A binder for this site on the DUF4168 domain-containing protein from Cyanophyceae faced a mixed chemical problem: the target's helices and loops set aliphatic and aromatic side chains among charged and polar ones, which are costly to take out of water without a partner. Every structure and change in binding described here was computed, and none was checked by measurement.

Target sequence: MPTRLTLTLLLLLTCLHRPAWGQATPSDDRIQRYALIVLELEPIRQAHLEEARRLLGTVNTSGNLCGERNLPTPVQTVCSRYFEKSQRLVEQRGLTIQEFNIITTQAQQDPNLSKRIQEAMLRQRKGF

Starting binder: EEEILKEAFEVFEEFFKSGKFDPKDEESLKLFWKFFLEFSRLSQYLKKNGKNEKLLKKLGKYFFFFEEFFRQ

A model of the two together, with the target as the first chain:
């Protein structure tokens, strides 16, 4: 028991004391899953955006449409469906939402990772 | 601040002007990836620095639906 408890505490302390940049660079497998998700998210976004635009007509909205208060019920439904379908897609491809967002943030800060993701997107577009 | 936003808006306008996401076109995919990164960066900037109604209205023609993904 003491040896197992000590190992458990070391693992927890290691997780709590991660370096300032937070996470290790994602593996090639994670990058491939991430790139595919990004490719698949855009048509979902555009389809739901087009539906929301039709429901709103010429009403001016902010660039954060689904974050606005007092949206008409049909538009709220479009937003909910968009988020649910997008979340389901990320999970179906084997990442959590948290993992997805962490990789996005890393790619913003690491040009080499961004290039690896772009190359993965270019490779995966062949099956699209 | 406004310089960062200017670069983001240039990418948004270029992506919007292209008119479509086309995964079979290599140049289209490279532009889309730039758009995705700038969009995500701007969303995080707005979360950190508070809402700016004038800026949010300028973004309205692009309609960004990624809010909950980037909030988590």
């Amino acid at each position: 028991m003491p040896t197992r408890l000590t190992l458990t505490l070391l693992l927890l302390l290691t997780c709590l004391h991660r370096p300032a940049w937070g996470q290790a660079t994602p593996s090639d497998d994670r990058i491939q899953r991430y790139a595919l998700i990004v490719l698949e998210l855009e048509p979902i976004r555009q389809a739901h955006l087009e539906e929301a635009r039709r429901l709103l007509g010429t009403v001016n909205t902010s660039g954060n449409l689904c974050g606005e208060r007092n949206l008409p019920t049909p538009v709220q439904t479009v937003c909910s469906r968009y988020f649910e379908k997008s979340q389901r897609l990320v999970e179906q491809r084997g990442l959590t939402i948290q993992e997805f967002n962490i990789i996005t943030t890393q790619a913003q800060q690491d040009p080499n990772l961004s290039k690896r993701i772009q190359e993965a997107m270019l490779r995966q577009r062949k099956g699209f | 601040e406004e310089e960062i936003l200017k670069e983001a808006f240039e990418v948004f306008e270029e992506f919007f002007k292209s008119g479509k996401f086309d995964p079979k076109d290599e140049e289209s995919l490279k532009l889309f990836w730039k758009f995705f990164l700038e969009f995500s960066r701007l969303s995080q900037y707005l979360k950190k620095n508070g809402k700016n109604e004038k800026l949010l209205k300028k973004l309205g023609k692009y309609f960004f639906f990624f809010e909950e993904f980037f909030r988590q």

Each round mutated the incumbent, the best binder up to that point.

## Round 1: Arg41 and Phe70

Asparagine in place of Arg41, with tyrosine in place of Phe70, seemed to hurt predicted binding badly. Arg41, on the binder's second helix, had hydrogen-bonded to the backbone of target Gln108, whereas the shorter asparagine kept only the packing. Either ring at loop position 70 merely grazed target Asn101 and Thr104. The binder also shifted, and neither mutation could be blamed alone.

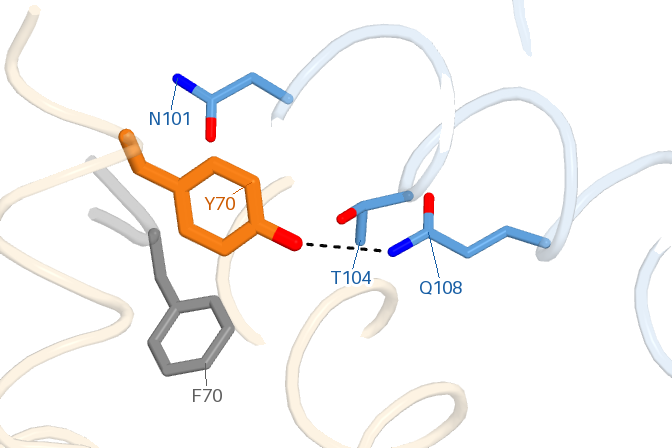
Tyrosine (new, orange) in place of Phe70 (old, gray), with target Asn101, Thr104 and Gln108 in blue. The close-ups each come from a single predicted structure, whose polar contacts are dashed; the description keeps to bonds found in a majority of the models.

## Round 2: Leu29

With isoleucine in place of Leu29, the design was predicted to bind about as strongly as the incumbent. This second-helix position still met target Met121, Leu122 and Arg125, though it lost Leu39. The two hydrophobic isomers appeared interchangeable here, and leucine stayed.

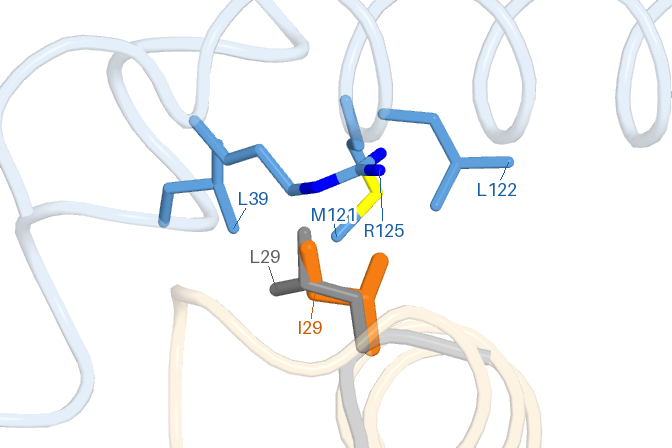
Isoleucine in place of Leu29, with target Leu39, Met121, Leu122 and Arg125.

## Round 3: Phe65 and Arg71

For asparagine in place of Phe65 and phenylalanine in place of Arg71, the predicted outcome was a gain of affinity. Both lay in the binder's C-terminal loop. Phe65 had rested against target Arg45, His48, Leu49, Leu65, Cys66 and Tyr82. Asn65 instead hydrogen-bonded to target Tyr82 and paired backbones with target Gly63, while the binder's Phe64 occupied most of the vacated patch.

The loop may thus have added polar bonds without giving up aromatic burial. Phe71 only brushed target Asn101 in this model, but the two contributions were not separated. Both mutations were carried forward.

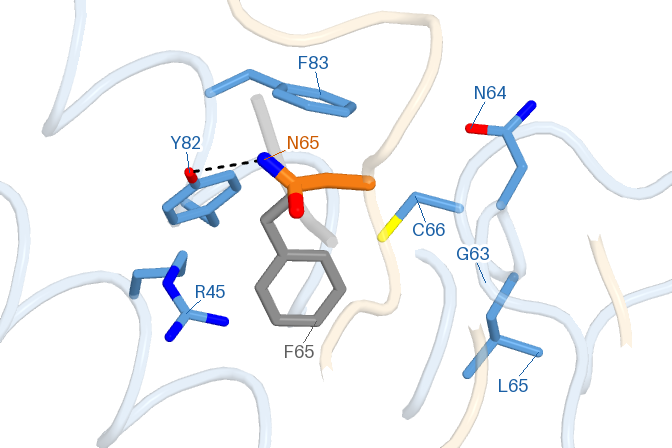
Asparagine in place of Phe65, with target residues including Gly63, Tyr82 and Phe83.

## Round 4: Trp33

Phenylalanine in place of Trp33 seemed to hurt modelled binding. From the second helix, tryptophan had touched target Tyr34, Val38, Ala107, Ser114, Ile117, Gln118 and Met121. The smaller ring lost Val38 and Ala107 and, lacking the indole NH, made no hydrogen bond to Ser114, which probably explained the decline.

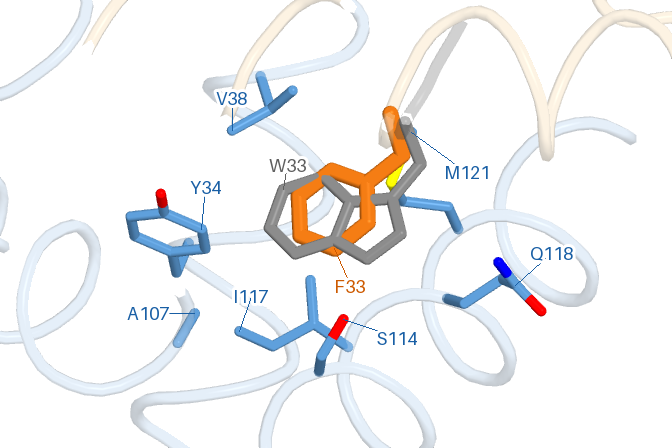
Phenylalanine in place of Trp33, with target residues including Val38, Ala107 and Ser114.

## Round 5: Leu59 and Glu67

The variant with tyrosine in place of Leu59 and aspartate in place of Glu67 was predicted to bind less strongly than the incumbent. Loop residue Glu67 had lain against target Asn64 with a backbone hydrogen bond, and Leu59, on the third helix, had skimmed target Gly63. Neither replacement held a steady contact, suggesting a looser grip on that target loop.

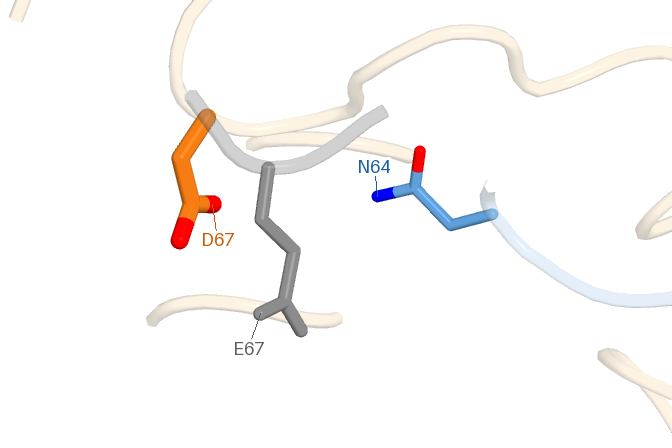
Aspartate in place of Glu67, with target Asn64.

## Round 6: Trp33 and Phe64

Tyrosine in place of Trp33 and aspartate in place of Phe64 gave a predicted loss of affinity. Tyr33 hydrogen-bonded to target Tyr34 but gave up the bonds to target Ser114. Asp64 formed a salt bridge with target Arg53, abandoning the patch around target Leu49, Leu65 and Tyr82, and the binder moved. The new polar contacts apparently did not repay what was lost.

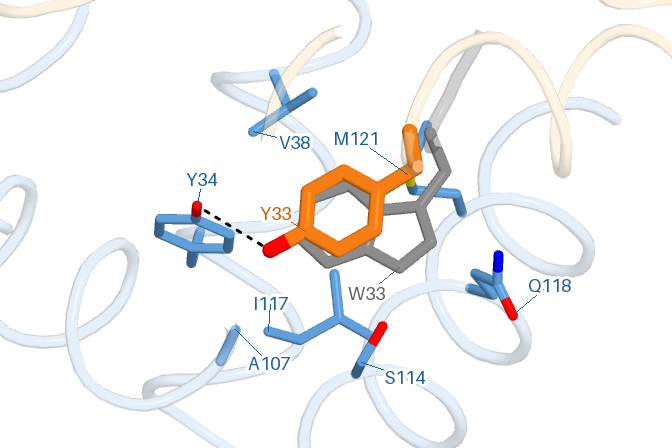
Tyrosine in place of Trp33, with target residues including Tyr34, Ala107 and Ser114.

## Round 7: Phe36 and Leu59

Methionine in place of Phe36, together with tyrosine in place of Leu59, seemed very harmful to computed binding. Phe36 had reached from the second helix to target Val38 and Phe100, and neither new residue found a lasting partner. A flexible chain may fill that space less well than a ring, although methionine was never tried alone.

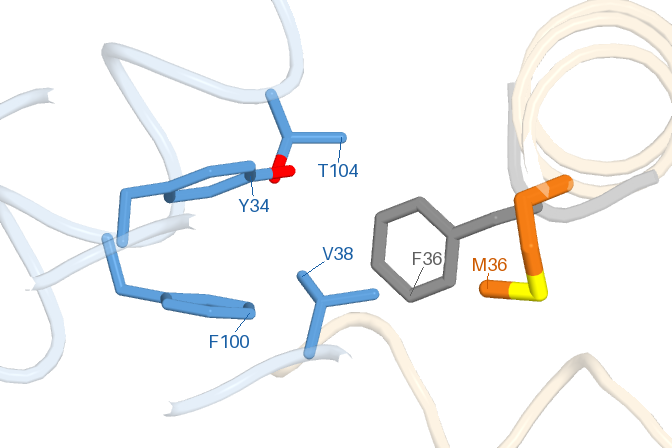
Methionine in place of Phe36, with target Tyr34, Val38, Phe100 and Thr104.

## Round 8: Lys30

With phenylalanine in place of Lys30, the design was expected to bind far less strongly than the incumbent. Lysine had leaned on target Gln118, which the ring hardly reached. One helical turn away, the binder's Trp33 lost its packing and backbone bond with target Ser114, so some of the damage may have been indirect.

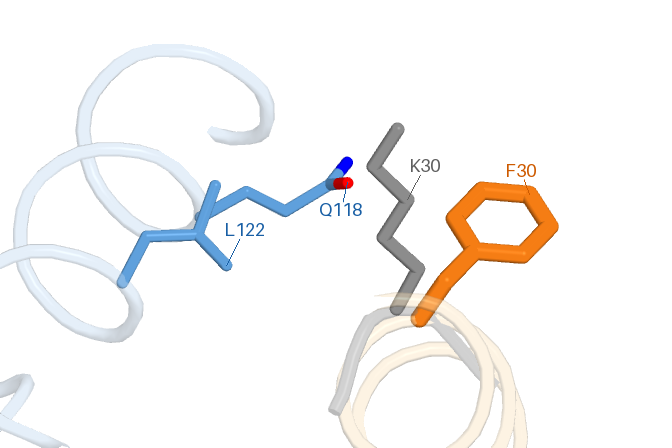
Phenylalanine in place of Lys30, with target Gln118 and Leu122.

## Round 9: Leu29

For isoleucine in place of Leu29, now on the round 3 design, the prediction was a gain of affinity. In this background leucine touched only target Leu122 and Arg125, and isoleucine added Leu39 and Met121. The binder's Lys24 also gained target Phe128. Leucine had already reached Leu39 and Met121 in the starting design, perhaps explaining why the same swap was neutral there. Ile29 joined the incumbent.

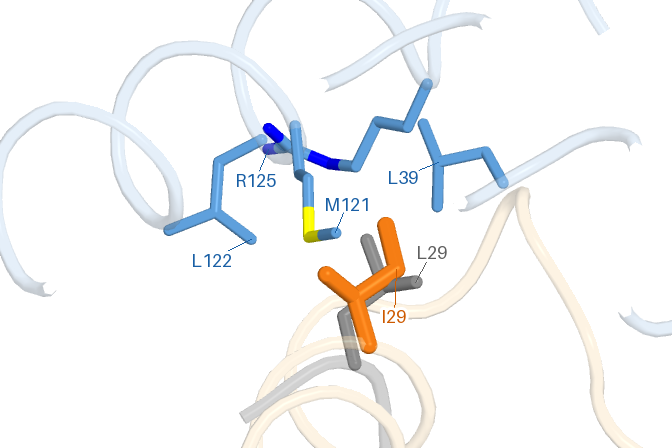
Isoleucine in place of Leu29, with target Leu39, Met121, Leu122 and Arg125.

## Round 10: Glu13 and Phe32

Aspartate in place of Glu13 and arginine in place of Phe32 seemed to hurt predicted binding severely. Position 13, on the first helix, had no stable contact either way. On the second helix, Arg32 made a salt bridge with target Glu42, but lost the ring's contacts with target Val38 and Leu39 and sat near target Arg45. Lost packing and charge repulsion plausibly outweighed the bridge.

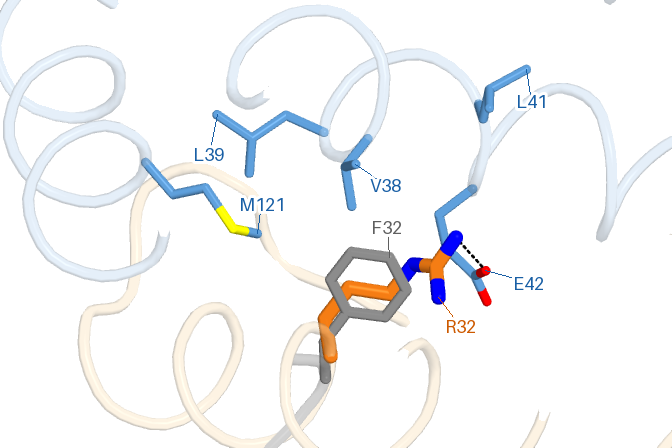
Arginine in place of Phe32, with target residues including Val38, Leu39 and Glu42.

## Round 11: Trp33 and Glu68

The variant with phenylalanine in place of Trp33 and aspartate in place of Glu68 was modelled as binding much less strongly than the incumbent. Phe33 again lost target Val38, Ala107 and the bonds to Ser114. Loop position 68 lost only a light touch on target Asn64 and Phe83. Round 4 implicated the ring change, though aspartate may have added to the cost.

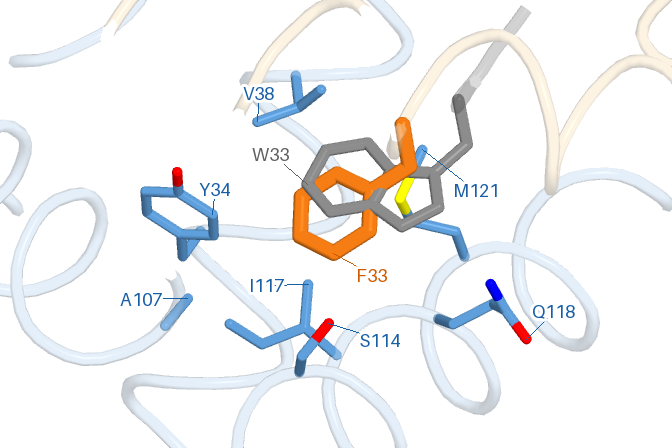
Phenylalanine in place of Trp33, with target residues including Val38, Ala107 and Ser114.

## Round 12: Tyr62 and Phe70

Methionine in place of Tyr62 and leucine in place of Phe70 brought a large predicted loss of affinity. Position 62, ending the third helix, lost its backbone hydrogen bond with target Arg45. Leu70 met target Phe100 instead of Asn101 and Thr104. The binder shifted and its distant Phe15 and Phe21 lost contacts, so the cause could not be localized.

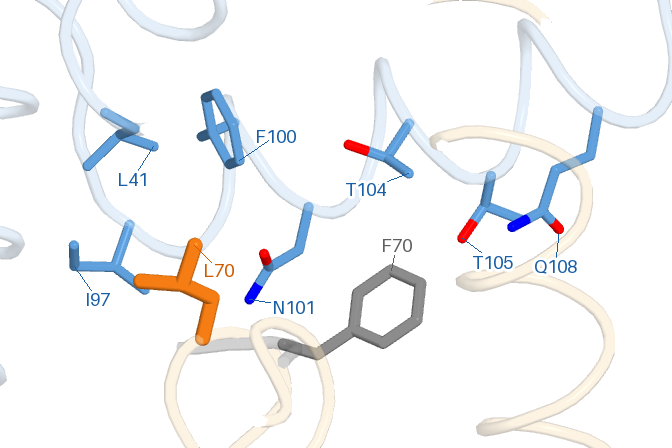
Leucine in place of Phe70, with target residues including Phe100, Asn101 and Thr104.

## Round 13: Lys54

Glutamate in place of Lys54 seemed not to matter for predicted binding. Neither side chain at this third-helix position engaged the target steadily, which probably explained why a charge reversal was tolerated. The incumbent kept lysine.

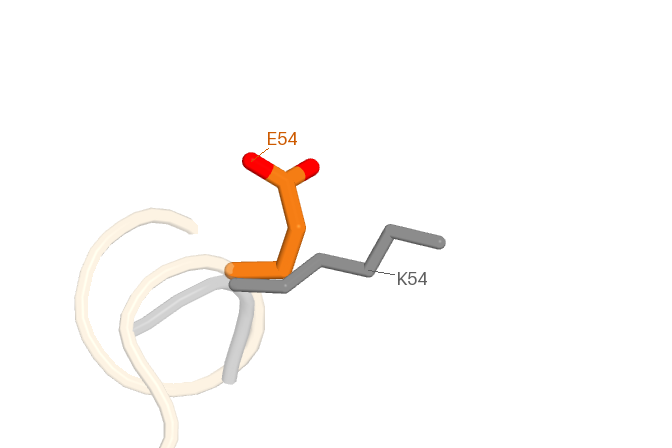
Glutamate in place of Lys54, with no target residue near enough to draw.

## Round 14: Phe15

With valine in place of Phe15, the design was predicted to bind far more weakly than the incumbent. The ring had extended from the first helix to target Glu42, whereas valine made no steady contact. A glutamate's methylene groups can support packing, but that contact alone hardly explained so large a drop. The ring may also have braced the binder's fold.

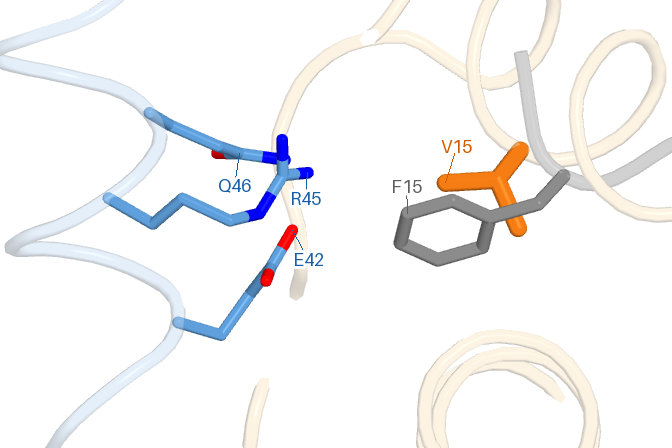
Valine in place of Phe15, with target Glu42, Arg45 and Gln46.

## Round 15: Pro23 and Phe32

For phenylalanine in place of Pro23 and leucine in place of Phe32, the computed outcome was a large loss of affinity. Loop residue Phe23 kept target Phe128 and gained Leu39 and Pro43, but the binder's Phe21 lost those same two partners. Leu32 exchanged target Val38 for Met121. The added ring appeared to displace a neighbour rather than cover new surface.

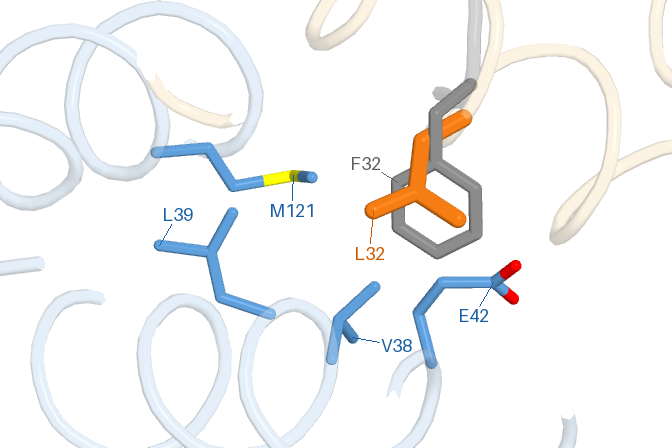
Leucine in place of Phe32, with target Val38, Leu39, Glu42 and Met121.

## Round 16: Phe15 and Leu56

Methionine in place of Phe15, with phenylalanine in place of Leu56, seemed to weaken modelled binding greatly. Like valine, methionine lost target Glu42. On the third helix, Phe56 kept the backbone bond to target Gly63 and added packing there. The result fitted a need for the ring at position 15, without clearing Phe56.

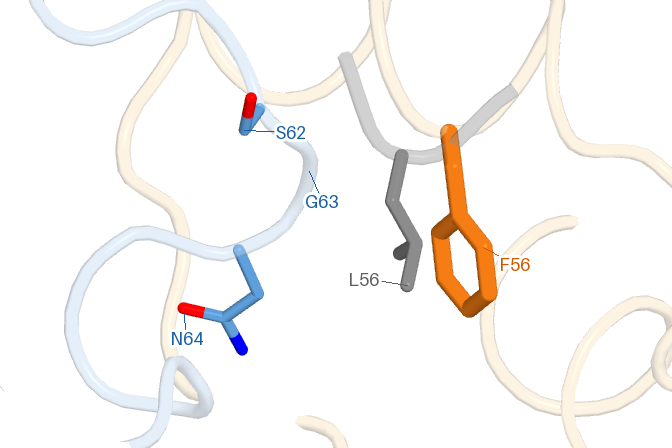
Phenylalanine in place of Leu56, with target Ser62, Gly63 and Asn64.

## Round 17: Lys30 and Lys57

The variant with phenylalanine in place of Lys30 and valine in place of Lys57 was expected to bind far less strongly than the incumbent. This time Phe30 did settle against target Gln118, while third-helix position 57 still only grazed target Thr61. The binder's Ile29 lost target Leu39, but the contacts offered no clear explanation.

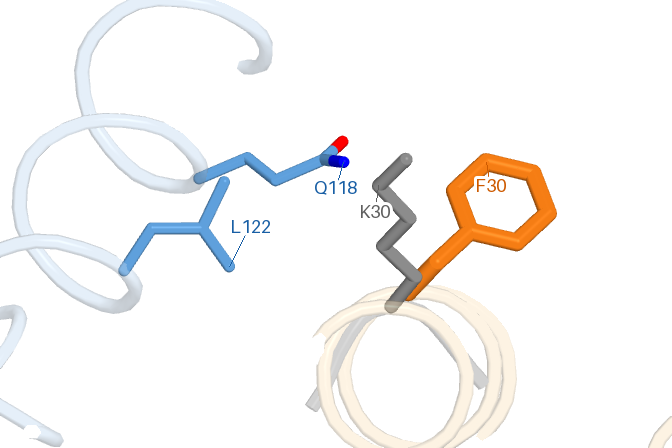
Phenylalanine in place of Lys30, with target Gln118 and Leu122.

## Round 18: Pro23 and Phe71

Asparagine in place of Pro23 and tyrosine in place of Phe71 produced a large predicted loss of affinity. In the incumbent, Phe71 by now lay among target Leu41, Ser86, Gln87, Val90, Ile97 and Phe100. Tyrosine touched only target Asn101, possibly because its hydroxyl was costly to bury in that largely nonpolar pocket. Asn23 also lost target Phe128, so either mutation could have been responsible.

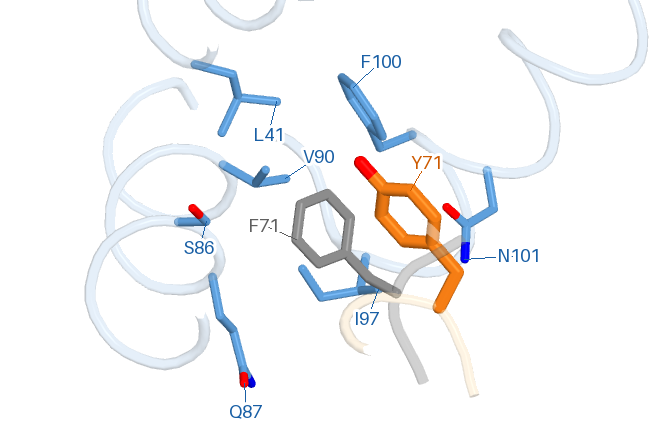
Tyrosine in place of Phe71, with target residues including Leu41, Val90, Ile97, Phe100 and Asn101.

## What the predictions favored

The best design overall came from round 9 and differed from the start by Ile29, Asn65 and Phe71. Its interface was predicted with confidence.

Final binder: EEEILKEAFEVFEEFFKSGKFDPKDEESIKLFWKFFLEFSRLSQYLKKNGKNEKLLKKLGKYFFNFEEFFFQ

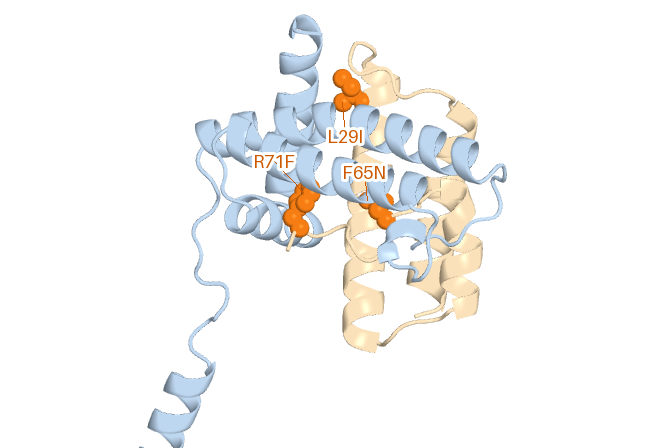
The whole final complex, with the target pale blue, the binder pale orange and the side chains that differ from the start as orange spheres.

The predictions favored a hydrophobic face on the binder's second helix. Trp33 supplied both bulk and a hydrogen-bond donor for target Ser114, Phe32 and Phe36 covered target Val38, and Ile29 reached target Leu39 and Met121. Farther along, the binder's polar Ser40, Arg41 and Gln44 met target Gln108.

In the binder's C-terminal loop, they favored phenylalanines at 64 and 71 in separate nonpolar patches, with Asn65 hydrogen-bonding to target Gly63 and Tyr82. Toward the N-terminus, they favored keeping the ring of Phe15 against target Glu42.

The clearest changes to avoid were a smaller side chain at binder position 15 or 33 and phenylalanine at 30. Paired mutations also argued, less directly, against trading packed rings for salt bridges, replacing Pro23 or Phe70, and adding a hydroxyl to Phe71.